The target is a cyclic nucleotide-binding domain-containing protein from Spirochaetota, or possibly one domain of it. The site is formed mostly by strands, with neighboring loops and a helical stretch, and the binder is a nanobody.

Target sequence: MAQRVLLYKANERIIEAGKLESRMYIILEGVVEISLSDRQNSVVVAELKKGDFFGEISLFNNSPRSATVTAVQDVKLAYIDNIDQLKAFLMRNPAFAAKMVHILAQRLAKTDAILMGKVSELNRLKLTRDV

Starting nanobody: QVQLQESGGGLVQPGGSLRLSCAASGSTLEDHYVGWYRQVPGKERELVATISSTNVAQFADSARGRFTISRGNAKNTVYLQMNNLKPEDTAVYYCWSLKSGEYGPGTWGQGTQVTVSS

Every structure and every verdict on binding here comes from computation, and none from experiment. Residues are numbered sequentially along each chain, without an antibody numbering scheme. Each mutant is made from the working design, the best nanobody up to that point.

What happens with S to H at position 52, where the CDR2 serine only grazes the target's E47 and V72? The predicted effect is strongly negative, and the mutant has no reliable pose. A residue that makes little contact may still sit in a space too tight for a ring. The serine stays.

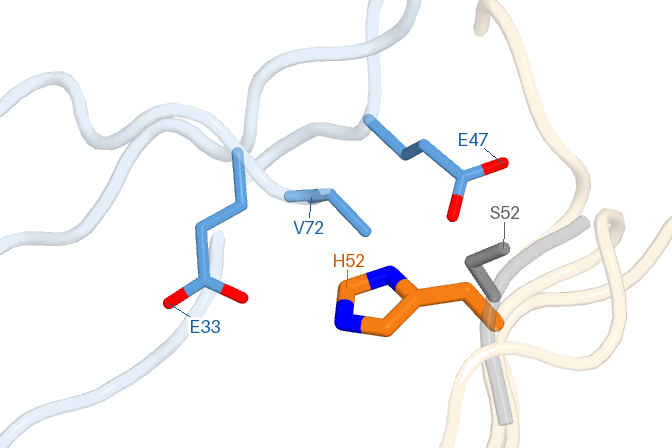
S to H at position 52, with the old side chain in gray, the new one in orange, and target residues E33, E47 and V72 in blue. Throughout, dashed lines are the polar contacts of just the one model drawn; the discussion ignores those that don't recur across predictions.

What about Y to F at position 33 together with G to I at position 101? The CDR1 tyrosine hydrogen-bonds to the target's E33 and rests against V44 and E47, while the CDR3 glycine bonds backbone to backbone with E47. The pair is predicted to impair binding severely and is dropped. No convincing complex emerges, and the blame cannot be divided between the mutations.

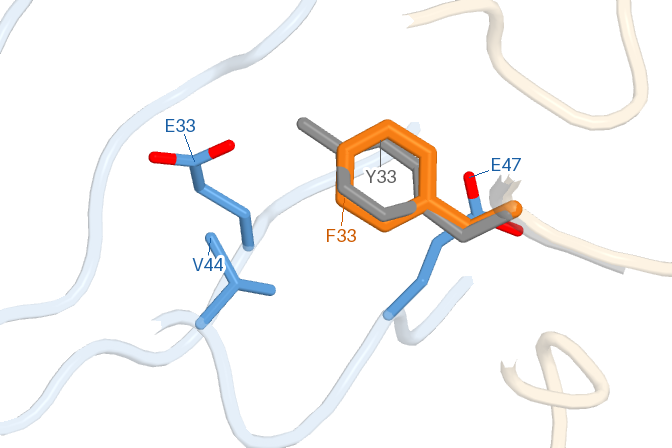
Y to F at position 33, overlaid on the earlier pose beside target residues E33, V44 and E47.

How does T to G at position 54 fare, given that this CDR2 threonine touches the target's V31 and hydrogen-bonds to Q73? It is computed to be highly unfavorable, with no dependable placement, so threonine remains. Glycine removes the side chain and may also loosen the loop.

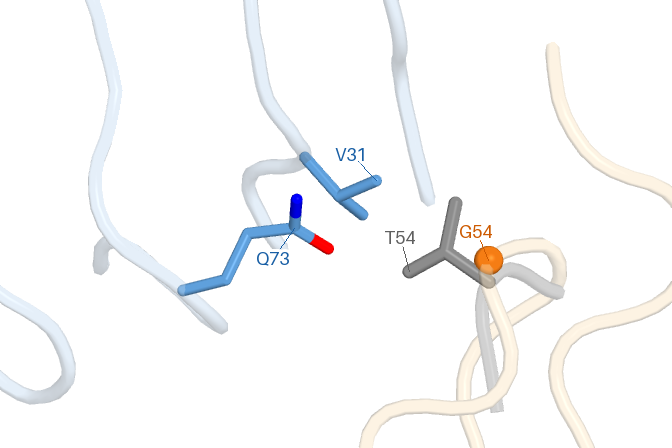
T to G at position 54, near target residues V31 and Q73.

What follows from G to D at position 101, whose backbone pairs with that of the target's E47? The mutation is predicted to impair binding greatly, leaving the pose uncertain, and is set aside. One possible reason is that it brings a negative charge close to the target's acidic E47 and D52.

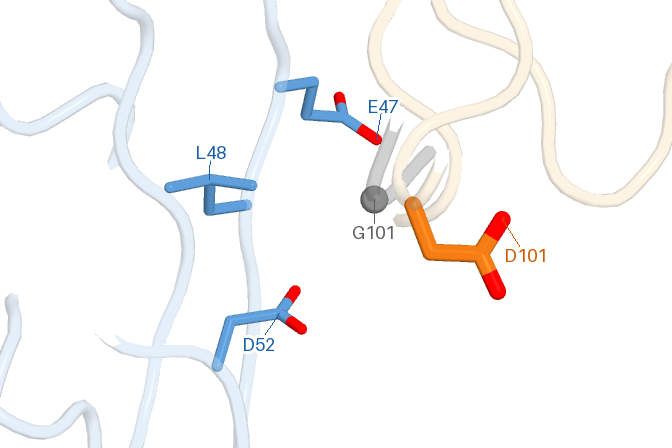
G to D at position 101, overlaid on the earlier pose beside target residues E47, L48 and D52.

And Y to L at position 103, where the CDR3 tyrosine lies against the target's I34, A46, L48 and R107? The predicted effect is large and negative, with no trustworthy complex. Leucine is hydrophobic but may be too short to span this patch between strands and helix. Tyrosine is retained.

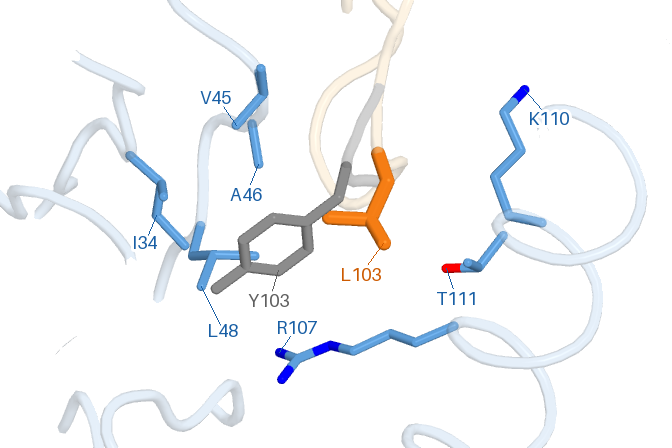
Y to L at position 103, among target residues including I34, A46, L48 and R107.

What should we expect from Y to L at position 33, where tyrosine bonds to the target's E33 and touches V44 and E47? This mutation is predicted to improve binding, and the mutant becomes the working design. Leucine rests against E47 and makes no hydrogen bond. That bond appears dispensable, and a smaller aliphatic side chain may settle more easily against the strands.

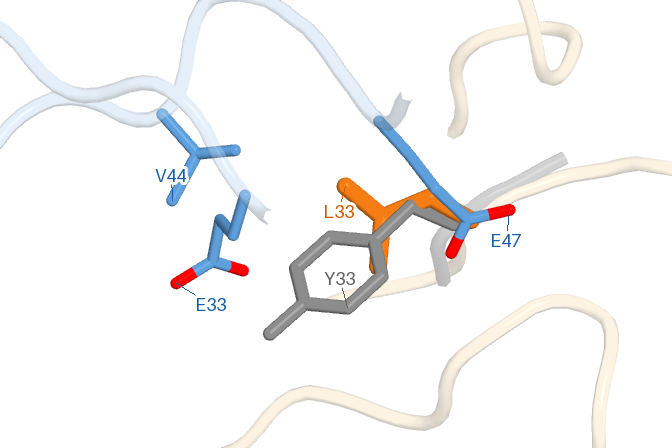
Y to L at position 33, facing target residues E33, V44 and E47.

What does E to G at position 102 do, when this CDR3 glutamate leans on the target's K110 and forms a salt bridge with it? It is computed to be very unfavorable, so glutamate stays. Glycine merely brushes the target's V45, A46 and E47. The nanobody's Y103 gains contact with L48 and a backbone hydrogen bond to K110, but these apparently cannot replace the charge pair.

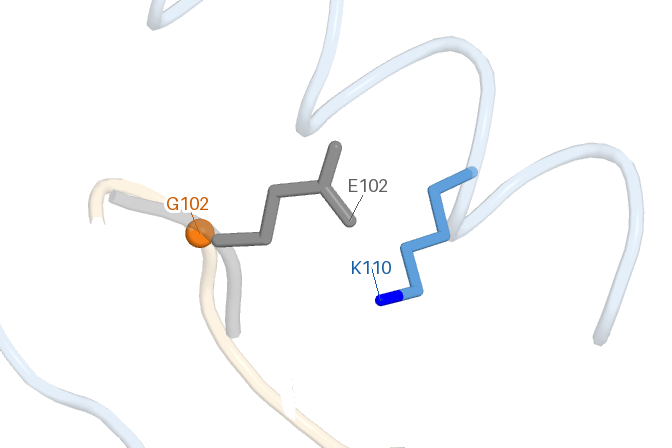
E to G at position 102, beside target residue K110.

How about S to R at position 53, a CDR2 serine that hydrogen-bonds to the target's E47 through both backbone and side chain? The predicted effect is sharply negative, and the mutant, lacking a credible pose, is discarded. Although arginine complements glutamate in charge, it is probably too long to reproduce serine's close bonding geometry.

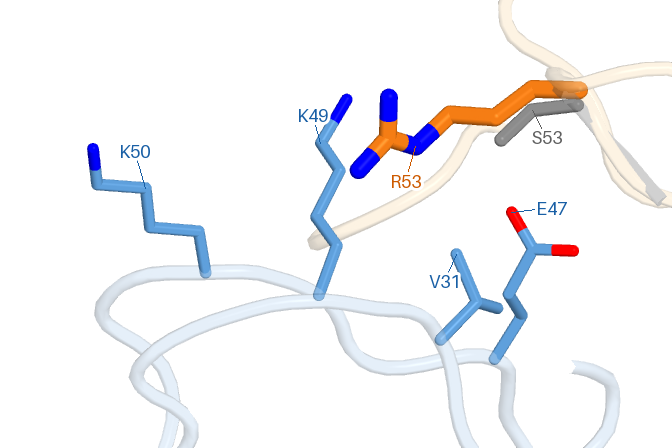
S to R at position 53, overlaid on the earlier pose beside target residues V31, E47, K49 and K50.

Where does S to N at position 100 lead, given that this CDR3 serine hydrogen-bonds to the target's E47 and touches K49? It is predicted to impair binding heavily, with no settled pose, and serine is kept. Asparagine can also donate hydrogen bonds, but its larger amide may not fit where the hydroxyl does.

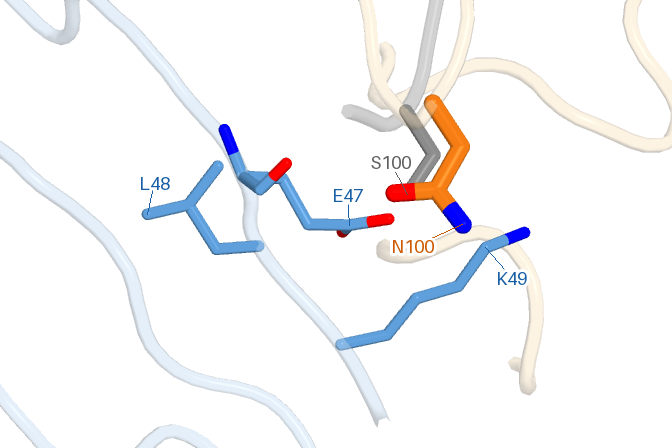
S to N at position 100, overlaid on the earlier pose beside target residues E47, L48 and K49.

What comes of Q to R at position 58, where the CDR2 glutamine hydrogen-bonds to the target's N11? The mutation is computed to be favorable and joins L33 in the working design. Arginine keeps the bond to N11, forms a salt bridge with the target's E33 and lies along V72. Its length and charge probably let it engage the glutamate that the original tyrosine at position 33 had bonded to.

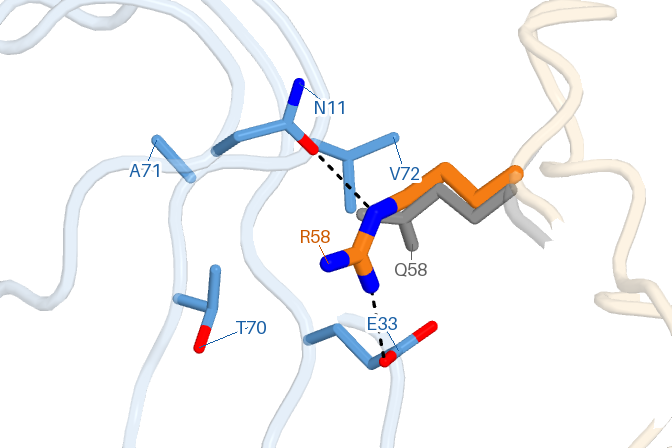
Q to R at position 58, with target residues N11, E33, T70, A71 and V72.

What if S to R at position 52 is combined with W to V at position 96? The serine lightly contacts the target's E47 and V72, and the CDR3 tryptophan covers V44. The predicted effect is strongly negative, no reliable complex is found, and neither mutation is kept. Crowding at position 52, lost hydrophobic cover at position 96, or both could be responsible.

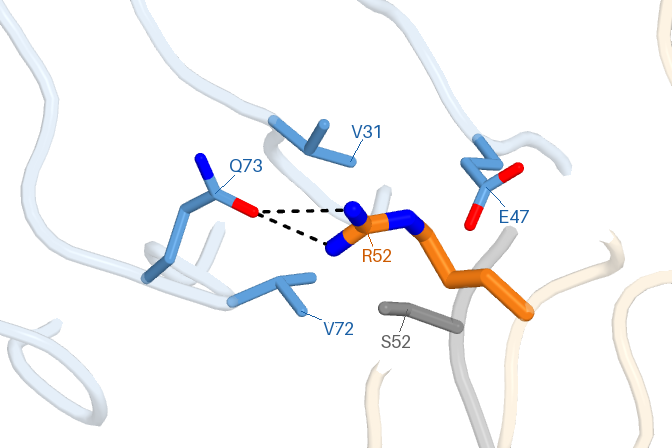
S to R at position 52, near target residues V31, E47, V72 and Q73.

How does the interface respond to V to T at position 56, a CDR2 valine resting on the target's V72? Predicted binding is essentially unchanged, and the working design keeps valine. Threonine makes the same contact, presumably because it has nearly the same branched shape.

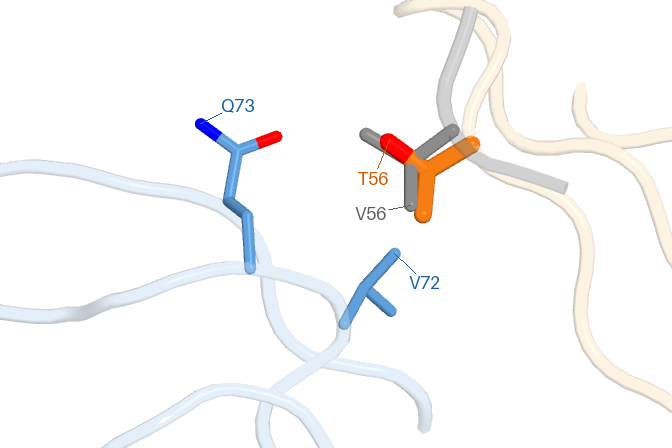
V to T at position 56, beside target residues V72 and Q73.

What about S to M at position 52 with S to K at position 100? The first serine skims the target's E47 and V72, and the second hydrogen-bonds to E47. Together the mutations are computed to be highly unfavorable and are dropped. The pose is uncertain, perhaps because long side chains crowd E47, though neither mutation is tested alone.

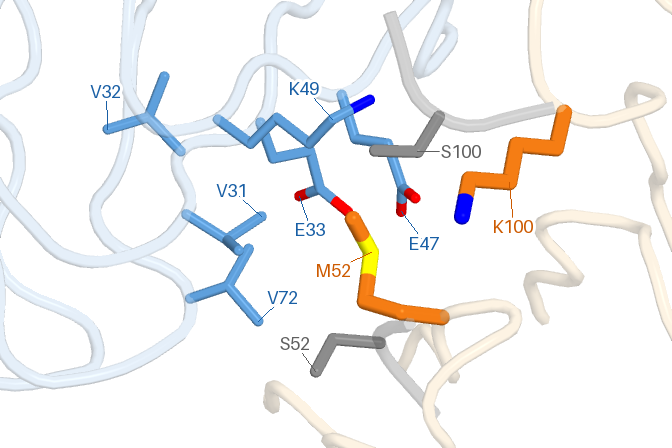
S to M at position 52 and S to K at position 100, with target residues including E33, E47, K49 and V72.

And S to L at position 52 with R to L at position 58? The serine sits just within reach of the target's E47 and V72, while the arginine engages N11, E33 and V72. This mutant is predicted to impair binding severely, yields no dependable pose and is discarded. Leucine cannot make arginine's polar contacts, but added bulk at position 52 could matter as much.

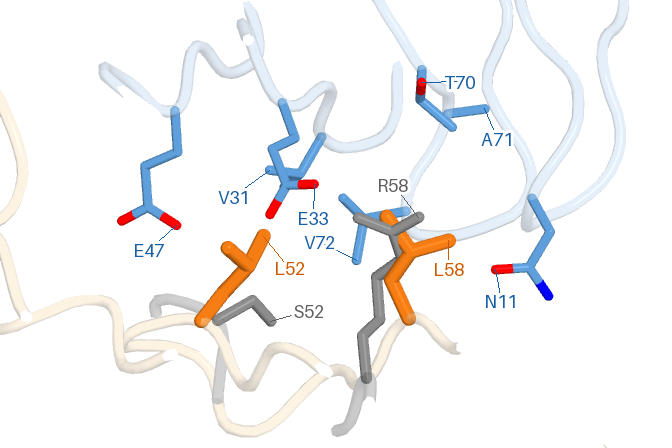
S to L at position 52 and R to L at position 58, with target residues including N11, E33, E47 and V72.

What results from G to H at position 101 plus Y to L at position 103? Glycine pairs with the backbone of the target's E47, and tyrosine meets I34, A46 and R107. The predicted effect is negative, so the working design stands. Histidine preserves the backbone bond, touches the target's K49 and D52, and hydrogen-bonds to D52, while the nanobody's S53 gains a bond to K49. Leucine keeps R107 and makes a backbone hydrogen bond to K110, but loses I34 and A46. That lost packing plausibly outweighs the gains.

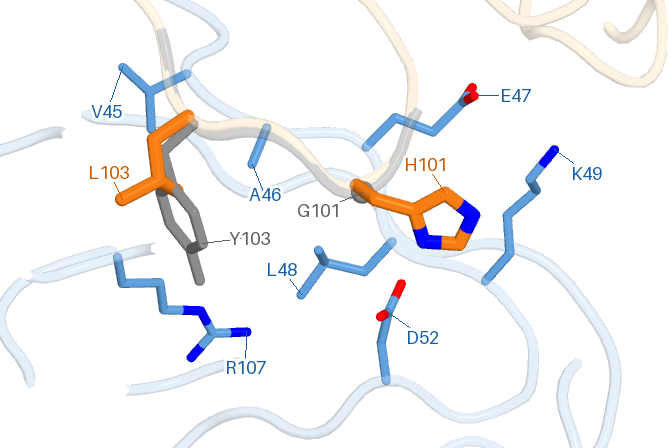
G to H at position 101 and Y to L at position 103, with target residues including A46, E47, K49, D52 and R107.

How do L to N at position 98 and Y to R at position 103 fare together? The CDR3 leucine lies against the target's V45 and A46, and the tyrosine against I34, A46 and R107. The computed effect is about neutral, and neither is adopted. Asparagine hydrogen-bonds to the backbone of V45, while the nanobody's G104 loses its own bond there. Arginine keeps tyrosine's partners despite the like charge of R107, suggesting that reach matters more than aromaticity. New packing by the nanobody's L33, W96 and S100 may help offset the costs.

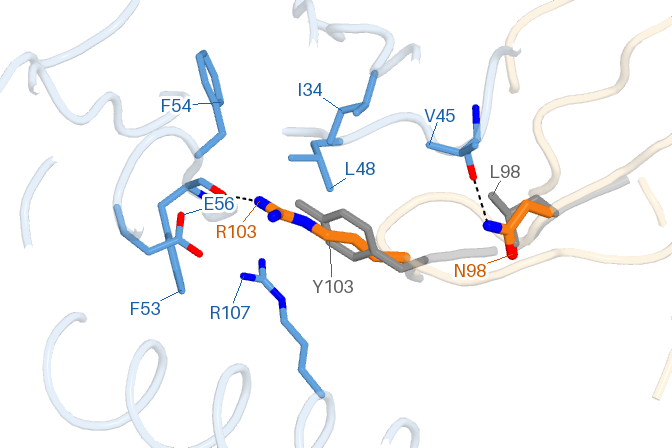
L to N at position 98 and Y to R at position 103, with target residues including I34, V45, L48 and R107.

What happens with L to I at position 33 and V to T at position 56? In the working design, leucine touches the target's V44 and E47, and valine touches V72. The pair is predicted to improve binding, and both are carried forward. Isoleucine rests against the target's E33 and E47, threonine stays on V72, and the nanobody's framework Y37 gains contact with V43. Since threonine alone makes little difference, the gain probably comes from isoleucine's shape, alone or in concert with it.

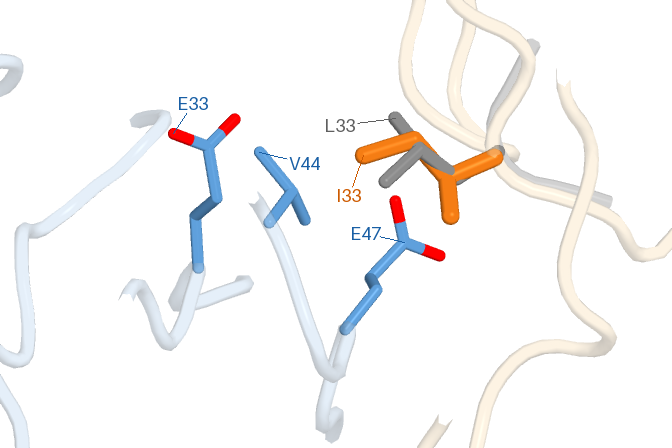
L to I at position 33, facing target residues E33, V44 and E47.

What does L to K at position 98 do, where leucine now contacts the target's V45? It is computed to be unfavorable, and leucine stays. Lysine hydrogen-bonds to the backbone of V45, but the nanobody's G104 loses its backbone bond to that residue, its D31 loses a salt bridge to the target's K49, and its E44 loses a hydrogen bond to N41. Such scattered losses suggest that the long, charged side chain shifts the whole nanobody.

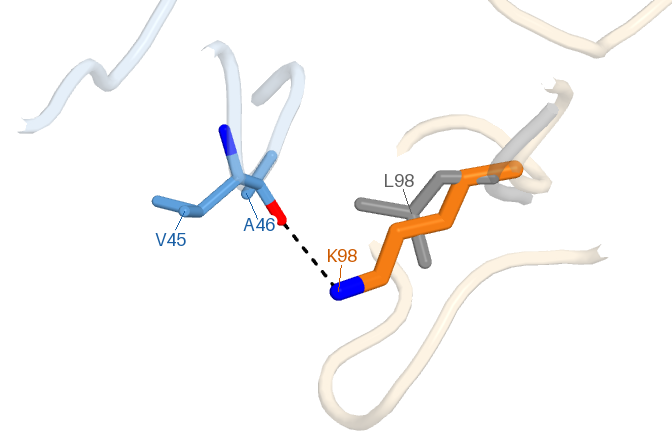
L to K at position 98, beside target residues V45 and A46.

The best design overall carries Y to I at position 33, V to T at position 56 and Q to R at position 58. Together they are predicted to improve binding greatly over the start, and the interface is modelled with confidence.

Final nanobody: QVQLQESGGGLVQPGGSLRLSCAASGSTLEDHIVGWYRQVPGKERELVATISSTNTARFADSARGRFTISRGNAKNTVYLQMNNLKPEDTAVYYCWSLKSGEYGPGTWGQGTQVTVSS

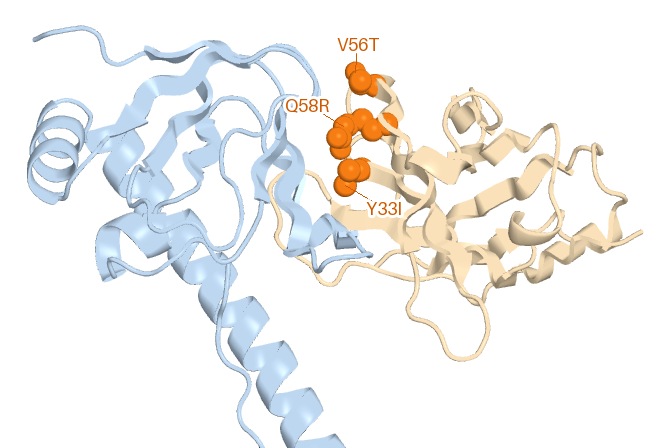
The final complex, with the target in pale blue, the nanobody in pale orange, and side chains that differ from the start as orange spheres.

So what does this target want from a binder? The predictions favor a CDR3 that pairs with the target's strand, the backbone of G101 with E47 and that of G104 with V45, while the hydrophobic W96 and L98 cover the target's V44 and V45. They favor an acid at position 102 for the target's K110, and a long side chain such as tyrosine at 103 to span I34, A46 and R107. Around the target's E47 they prefer small serines at 52, 53 and 100 and a branched aliphatic residue at 33. Threonine at 54 suits the target's V31 and Q73, arginine at 58 reaches N11 and E33, and position 56 accepts valine or threonine. The changes to avoid, on these predictions, are enlarging those serines, stripping the side chain from 54 or 102, and placing aspartate at 101, leucine at 103 or lysine at 98.